# Mutating a minibinder against Terminal repeat-encoded protein

The target is Terminal repeat-encoded protein: MRMTEHVRYTMDCFMQLGVTFEVSPEAIIVTATDEDVYSIQFRDGIAEVAYRYYGKLKRLGVLQHVSTYTIEETPKMCEEIKEHIQ

The starting minibinder is: GKPKWRVIAEMIIPISENLEVRFILQEDENGNERLVIILRSRGGQKPARKLHEKLKKLFEKNPEETAKFIVKALRNGDRKALEKLLEEVLQ

Nothing here is measured: all structures and outcomes are computed predictions.

## 1. Q45→D

The binder's loop residue Q45 hydrogen-bonds to target Y38, Y69 and E80 and rests against Y38, H65 and E80. Consider Q45→D: it is predicted to hurt binding, and the starting design remains the running best.

The variant cannot be placed reliably on the target, so its contacts are unknown. The starting design may depend on the glutamine's network, which a shorter, negatively charged side chain would struggle to reproduce.

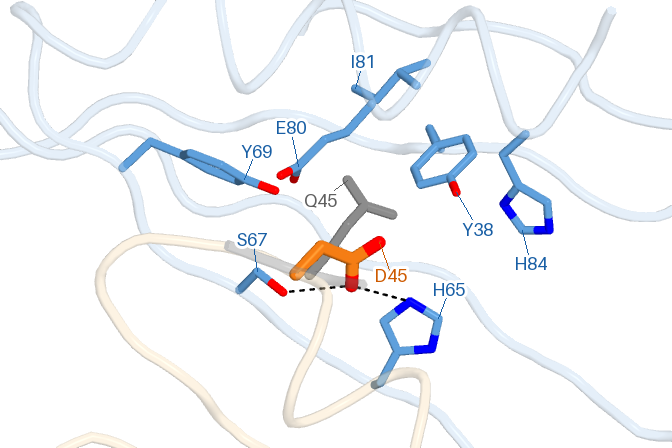
Q45→D, with the old side chain gray, the new one orange, and target residues including Y38, H65, Y69 and E80 blue. Here and below, any dashes link polar atoms that lie close in one sampled model; some don't hold up in repeat predictions, and the text doesn't count them.

## 2. R34→L and I37→R

Both mutations lie in the binder's strand 3. R34 grazes target L60 and G61, while I37 pairs its backbone with target V62 and Q64 and leans on L63. The variant's predicted affinity decreases, and it is set aside.

L34 meets target R59 and G61. R37 keeps the isoleucine's contacts and adds a hydrogen bond to the target's G61 backbone. Binder L35, however, switches backbone partners from target L60 and V62 to R59 and G61, suggesting a less favorable strand pairing.

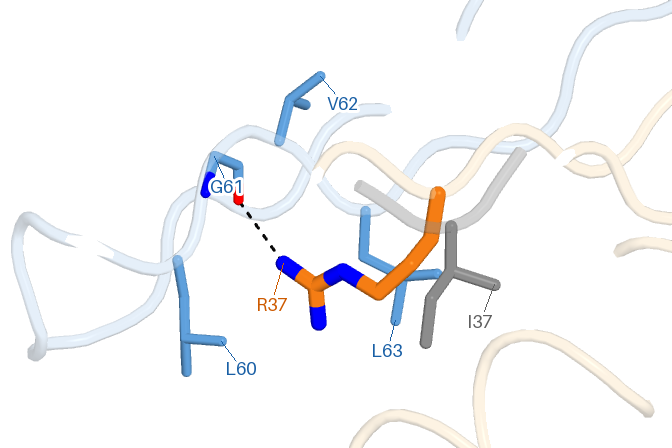
I37→R beside target L60, G61, V62 and L63.

## 3. H52→F

H52, in the binder's helix 1, sits against target Y51, L63, Q64 and H65. In modelled binding, the H52→F variant is improved, and it becomes the running best.

Phenylalanine keeps these partners and also reaches target Y53. Its larger, nonpolar ring probably suits this patch of tyrosines and leucine better than a polar imidazole does. Nearby, binder S41 gains a hydrogen bond to target H65.

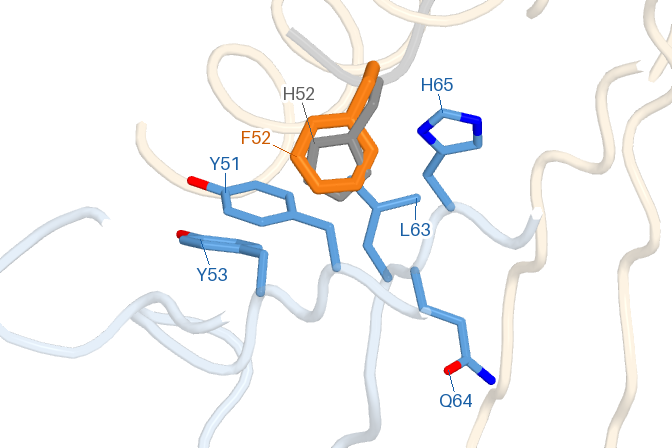
H52→F among target Y51, Y53, L63, Q64 and H65.

## 4. Q45→D and F59→L

Binder Q45 still contacts target Y38, H65, Y69 and E80, and F59 in helix 1 touches target L57. Taken together, Q45→D and F59→L are predicted to favor binding, and both are carried forward.

L59 touches target L63 as well as L57, while D45 has no lasting contact. Binder S41 and R42 gain hydrogen bonds to the target's T68 backbone, and R42 forms a salt bridge with target E73. Longer strand pairing and the leucine's fit may outweigh the lost glutamine contacts, but neither mutation can be credited alone.

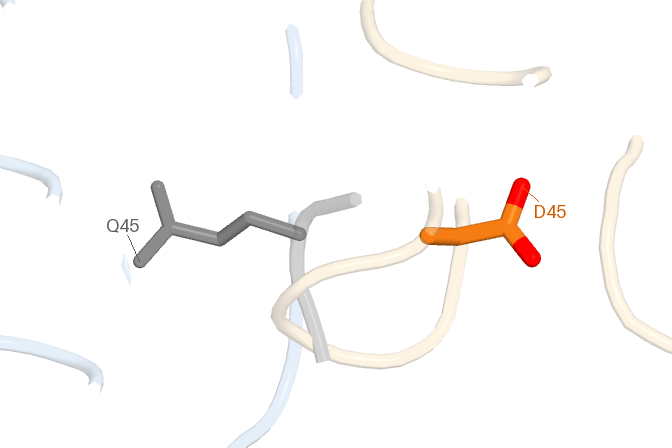
Q45→D, with the previous binder superimposed on the new pose.

## 5. Q26→E and L39→V

Q26, in the binder's strand 2, has no regular target partner. L39, in strand 3, pairs its backbone with target Q64 and V66 and lies against H65. The variant is expected to bind far more weakly than the running best and is dropped.

V39 keeps the leucine's contacts, and E26 makes none. Binder R42 loses its links to target T68 and E73, although neither mutation offers an evident route to so large a decline.

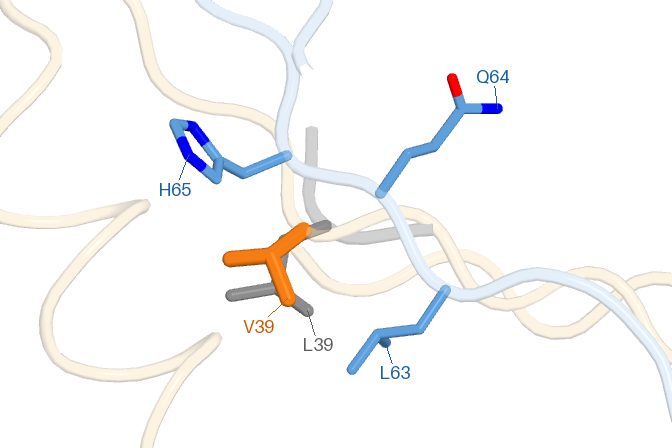
L39→V beside target L63, Q64 and H65.

## 6. S16→T, L39→V and L90→M

The same shortening of binder L39, next to target H65, now accompanies S16→T in strand 1 and L90→M in helix 3, both outside the interface. This combination is predicted to hurt binding greatly and is not kept.

V39 preserves the strand pairing, and T16 and M90 stay off the target. Binder R42 again loses its links. Binder D45 gains hydrogen bonds to target H65 and S67 but approaches target E80, where repulsion between like charges may contribute.

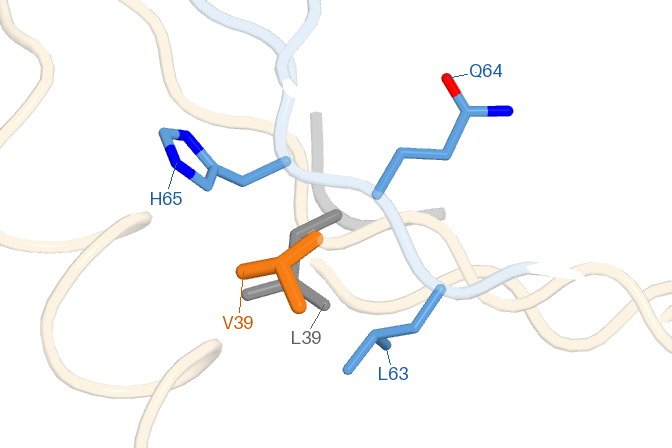
L39→V with target L63, Q64 and H65.

## 7. R22→D and L39→V

R22→D reverses a charge in the binder's strand 2, where the arginine has no stable target contact, and L39→V again trims the side chain on target H65. Computed affinity decreases sharply, so the running best stands.

D22 stays off the target and V39 retains its partners, but binder R40 leaves target V66 and binder R42 releases target T68 and E73. The charge reversal might disturb the binder's own sheet, though the two mutations cannot be separated here.

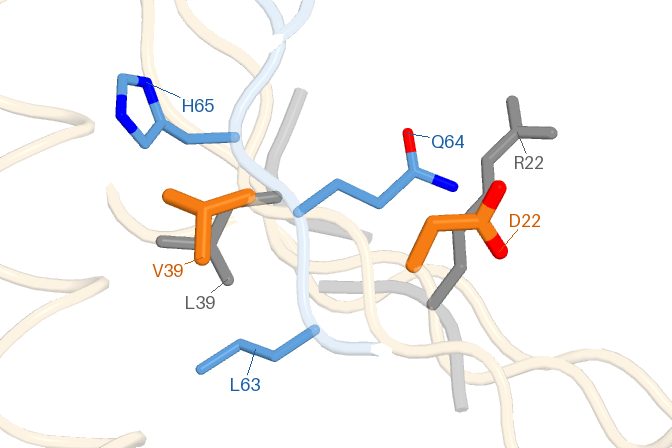
L39→V and R22→D, with target L63, Q64 and H65.

## 8. V36→H and L39→N

Two nonpolar residues of the binder's strand 3 turn polar: V36, which touches target V62, and L39, which touches target H65. In predicted binding, the variant is impaired, and it is discarded.

H36 and N39 keep the same partners, backbone bonds included, so the contacts do not explain the result. One possibility is the cost of partly burying polar groups without giving them new hydrogen bonds.

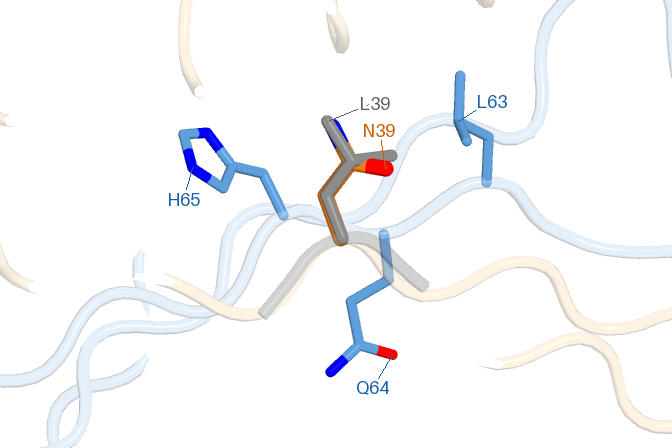
L39→N beside target L63, Q64 and H65.

## 9. E20→K, L39→V and N62→Y

Binder E20 in strand 2 and N62 in a loop have no persistent target contacts, while L39 rests on target H65. Taken as a set, E20→K, L39→V and N62→Y are computed to favor binding, and all three enter the running best.

V39 keeps the leucine's contacts, and neither K20 nor Y62 engages the target. Binder R49 gains packing and a hydrogen bond with target H84, which may offset contacts lost at target Y53, V66 and T68. Since valine also appears in three much poorer variants, the accompanying mutations probably make the difference, indirectly.

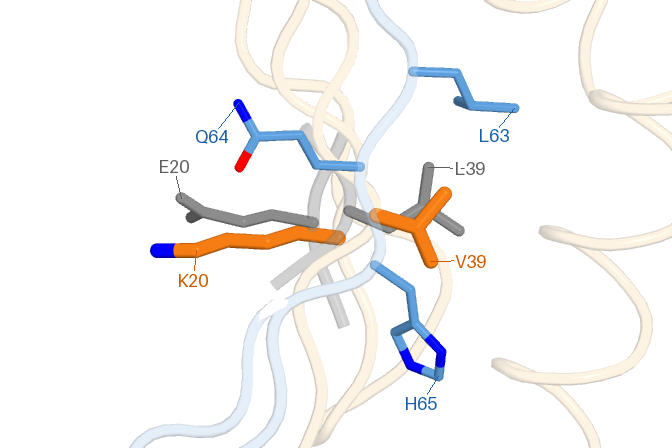
L39→V and E20→K, with target L63, Q64 and H65.

## 10. G43→L, G44→K and E60→L

The binder's loop glycines G43 and G44 hydrogen-bond through their backbones to target T68 and E80, respectively, and E60 in helix 1 lies on target Y53. The variant is expected to show far weaker binding than the running best and is rejected.

K44 forms a salt bridge with target E83, L60 adds target K56, and L43 bonds to target S67. Yet binder positions 41 and 43 both lose their backbone pairing with target T68. Glycine's flexibility may be what lets the loop complete that pairing.

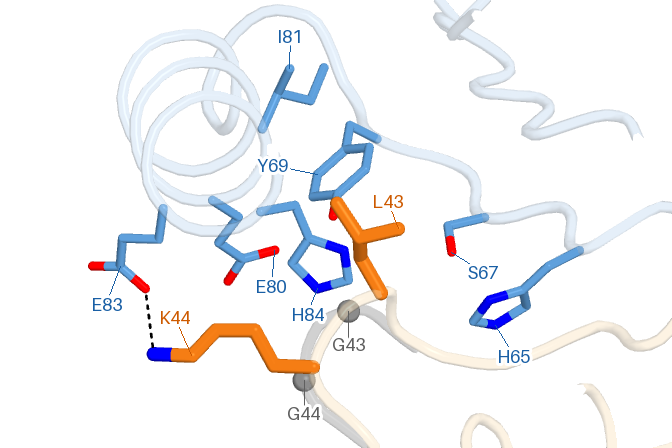
G43→L and G44→K near target S67, E80 and E83, with the previous binder overlaid on the new pose.

## 11. I38→K, S41→D and A48→E

In the binder's strand 3, I38 covers target Q64 and V66, and S41 hydrogen-bonds to target H65, V66 and T68. A48 in helix 1 only brushes target H65. Placing charges at all three is predicted to hurt binding severely, and none is retained.

D41 and E48 both bond to target H65, but K38 loses target V66, and the contacts with target T68 and H84 disappear. Lysine may cover valine poorly, and two nearby carboxylates may repel each other.

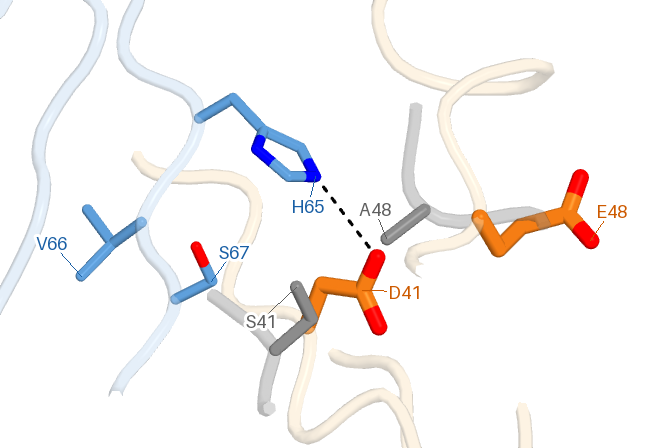
S41→D and A48→E beside target H65, V66 and S67.

## 12. F52→H and L59→F

These mutations restore two starting residues in the binder's helix 1. F52 lies against target Y51, L63, Q64 and H65, and L59 spans target L57 and L63. Predicted affinity falls steeply, and the running best is unchanged.

H52 keeps the ring's partners and even hydrogen-bonds to target H65, while F59 loses target L63. Poorer nonpolar coverage of that leucine is a likely cause, consistent with variant 3.

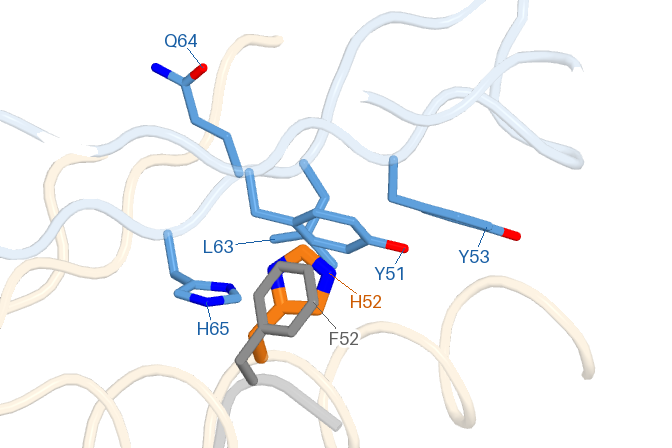
F52→H among target Y51, Y53, L63, Q64 and H65.

## 13. R34→K, I38→T and F52→Y

Binder R34 skims target R59 to G61, I38 covers target Q64 and V66, and F52 occupies the patch around target Y51 and L63. As modelled, binding is greatly impaired, and the variant is dropped.

K34 remains peripheral, T38 adds a hydrogen bond to target Q64, and Y52 exchanges target Y51 for Y53. Binder V36 also leaves target V62. The new hydroxyls may be unwelcome at sites suited to nonpolar packing, although neither is tested alone.

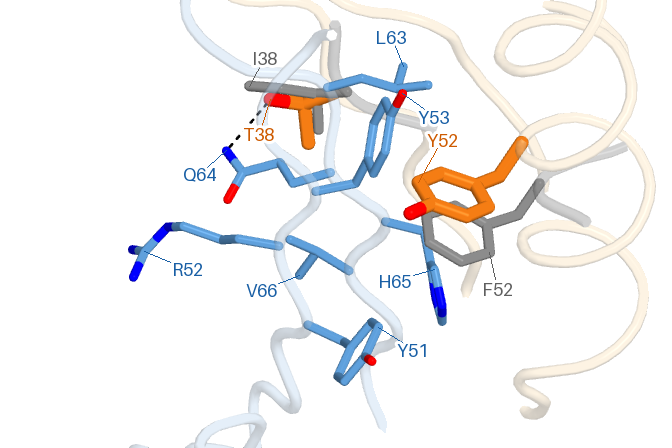
F52→Y and I38→T, with target residues including Y51, Y53, Q64 and V66.

## 14. R40→K, A48→M and E64→D

R40 in the binder's strand 3 forms a salt bridge with target E48, A48 lightly touches target H65, and E64 in helix 2 rests on target L60. Together, the mutations are predicted to disfavor binding strongly and are not adopted.

M48 settles against target H65, but K40 loses the salt bridge and D64 merely grazes target R59. Preserving charge seems insufficient, perhaps because both replacements have less reach.

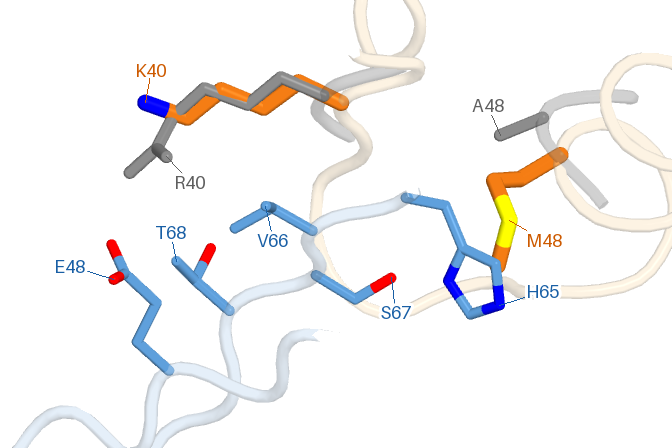
R40→K and A48→M, with target residues including E48, H65 and V66.

## 15. P47→K, F52→H and V71→I

Binder P47 in helix 1 and V71 in helix 2 have no settled target contacts, whereas F52 touches target Y51, L63, Q64 and H65. The variant is expected to bind more weakly than the running best, which stays in place.

K47 and I71 remain off the target, and H52 loses target Q64. A preference for phenylalanine is again the simplest inference, though the other mutations may influence the size of the effect.

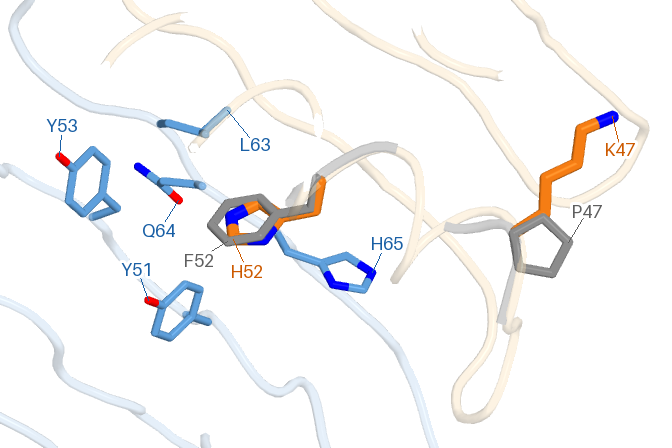
F52→H and P47→K, with target Y51, Y53, L63, Q64 and H65.

## 16. V39→Q, S41→H and R49→E

Binder V39 and S41 both contact target H65, and R49 in helix 1 holds target H84. These three mutations are computed to hurt binding badly and are discarded.

Backbone pairing survives and H41 still bonds to target H65, but Q39 no longer rests on that histidine. E49 loses target H84 and sits near target E80, so repulsion plausibly adds to the lost packing.

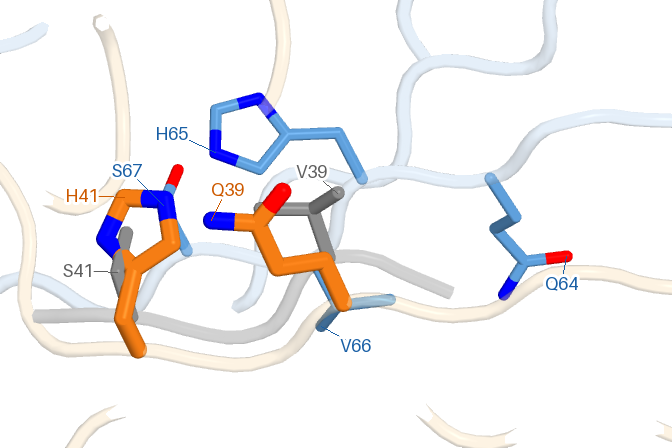
S41→H and V39→Q beside target Q64, H65, V66 and S67.

## 17. V36→F, R42→G and F52→Y

Binder V36 touches target V62, R42 at the end of strand 3 brushes target S67 and T68, and F52 sits by target Y51 and L63. The variant's predicted affinity decreases greatly, and it is set aside.

No dependable bound arrangement emerges, so contacts cannot explain the outcome. Extra bulk at binder positions 36 and 52, or a strand loosened by glycine, could contribute.

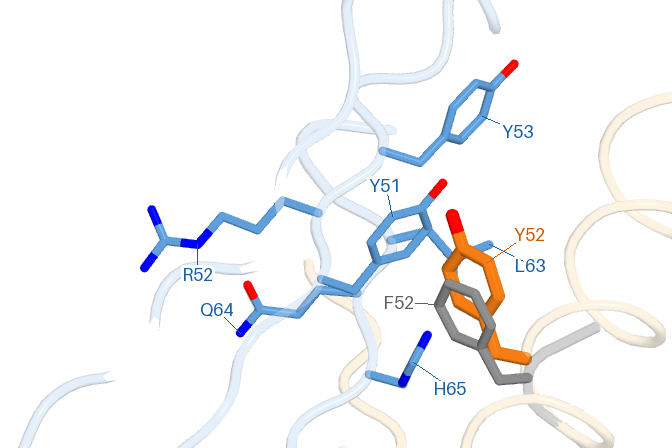
F52→Y, with target residues including Y51, Y53 and L63.

## 18. R40→W and E60→V

Binder R40 pairs with the charge of target E48, and binder E60 lies against target Y53. In computed binding, the variant is severely impaired, and the running best is retained.

W40 rests on target V66 but cannot form the salt bridge. V60 still touches target Y53, while binder L55 slips off target L63. As in variant 14, losing the arginine may matter, though it is not isolated.

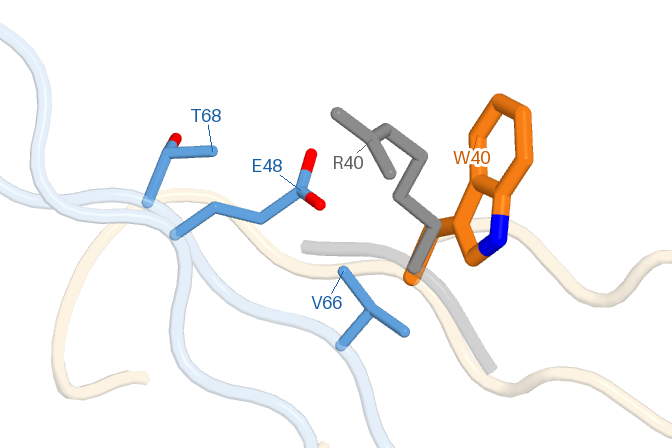
R40→W beside target E48, V66 and T68.

## 19. S16→T

S16, in the binder's strand 1, makes no sustained target contact. Taken on its own, S16→T is predicted to be about neutral for binding and is not carried forward.

T16 also stays off the target, which probably explains why an extra methyl group is tolerated. This suggests that it contributes little to the decline in variant 6, although the background differs.

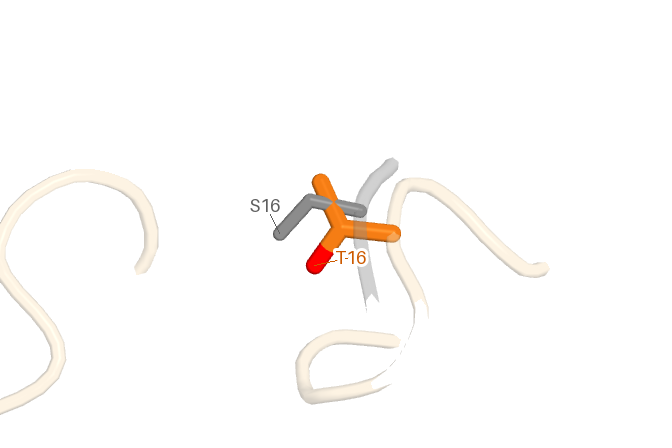
A close-up of S16→T in the binder.

## What the target wants from a binder

The overall best is variant 9, which carries E20→K, L39→V, Q45→D, H52→F, F59→L and N62→Y and is predicted to bind far better than the starting design.

Its sequence is: GKPKWRVIAEMIIPISENLKVRFILQEDENGNERLVIIVRSRGGDKPARKLFEKLKKLLEKYPEETAKFIVKALRNGDRKALEKLLEEVLQ

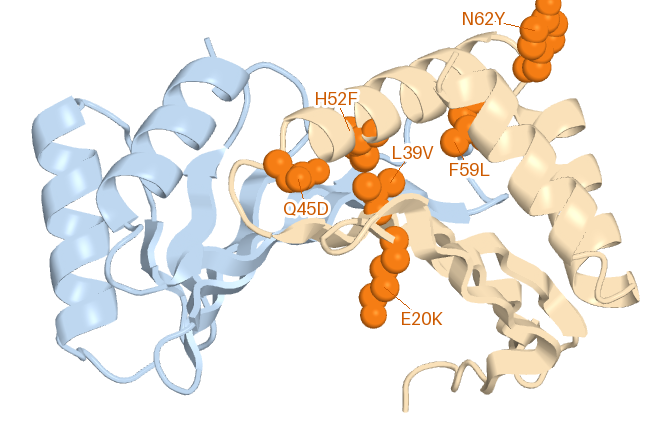
The whole final complex, with the target pale blue, the binder pale orange and side chains that differ from the start as orange spheres.

The final interface is confidently modelled, and the predictions favor a binder whose residues 35 to 43 pair backbone to backbone along target L60 to T68. Nonpolar side chains at binder positions 36 to 39 cover target V62 to V66, with leucine or valine at 39 depending on context. A small serine at 41 and glycines at 43 and 44 appear to let the pairing extend.

On the binder's helix 1, the clearest preference is phenylalanine at 52, joined by leucines at 55 and 59 around target L63. The predictions also favor keeping arginine at 40, facing target E48, and at 49, facing target H84.

They disfavor histidine at binder position 52. On the less direct evidence of combined mutations, they also argue against tyrosine there, polar replacements at 36 to 39, bulky residues in place of the loop glycines, and acidic side chains close to target E80. An added hydrogen bond or salt bridge does not reliably make up for lost strand pairing or nonpolar fit.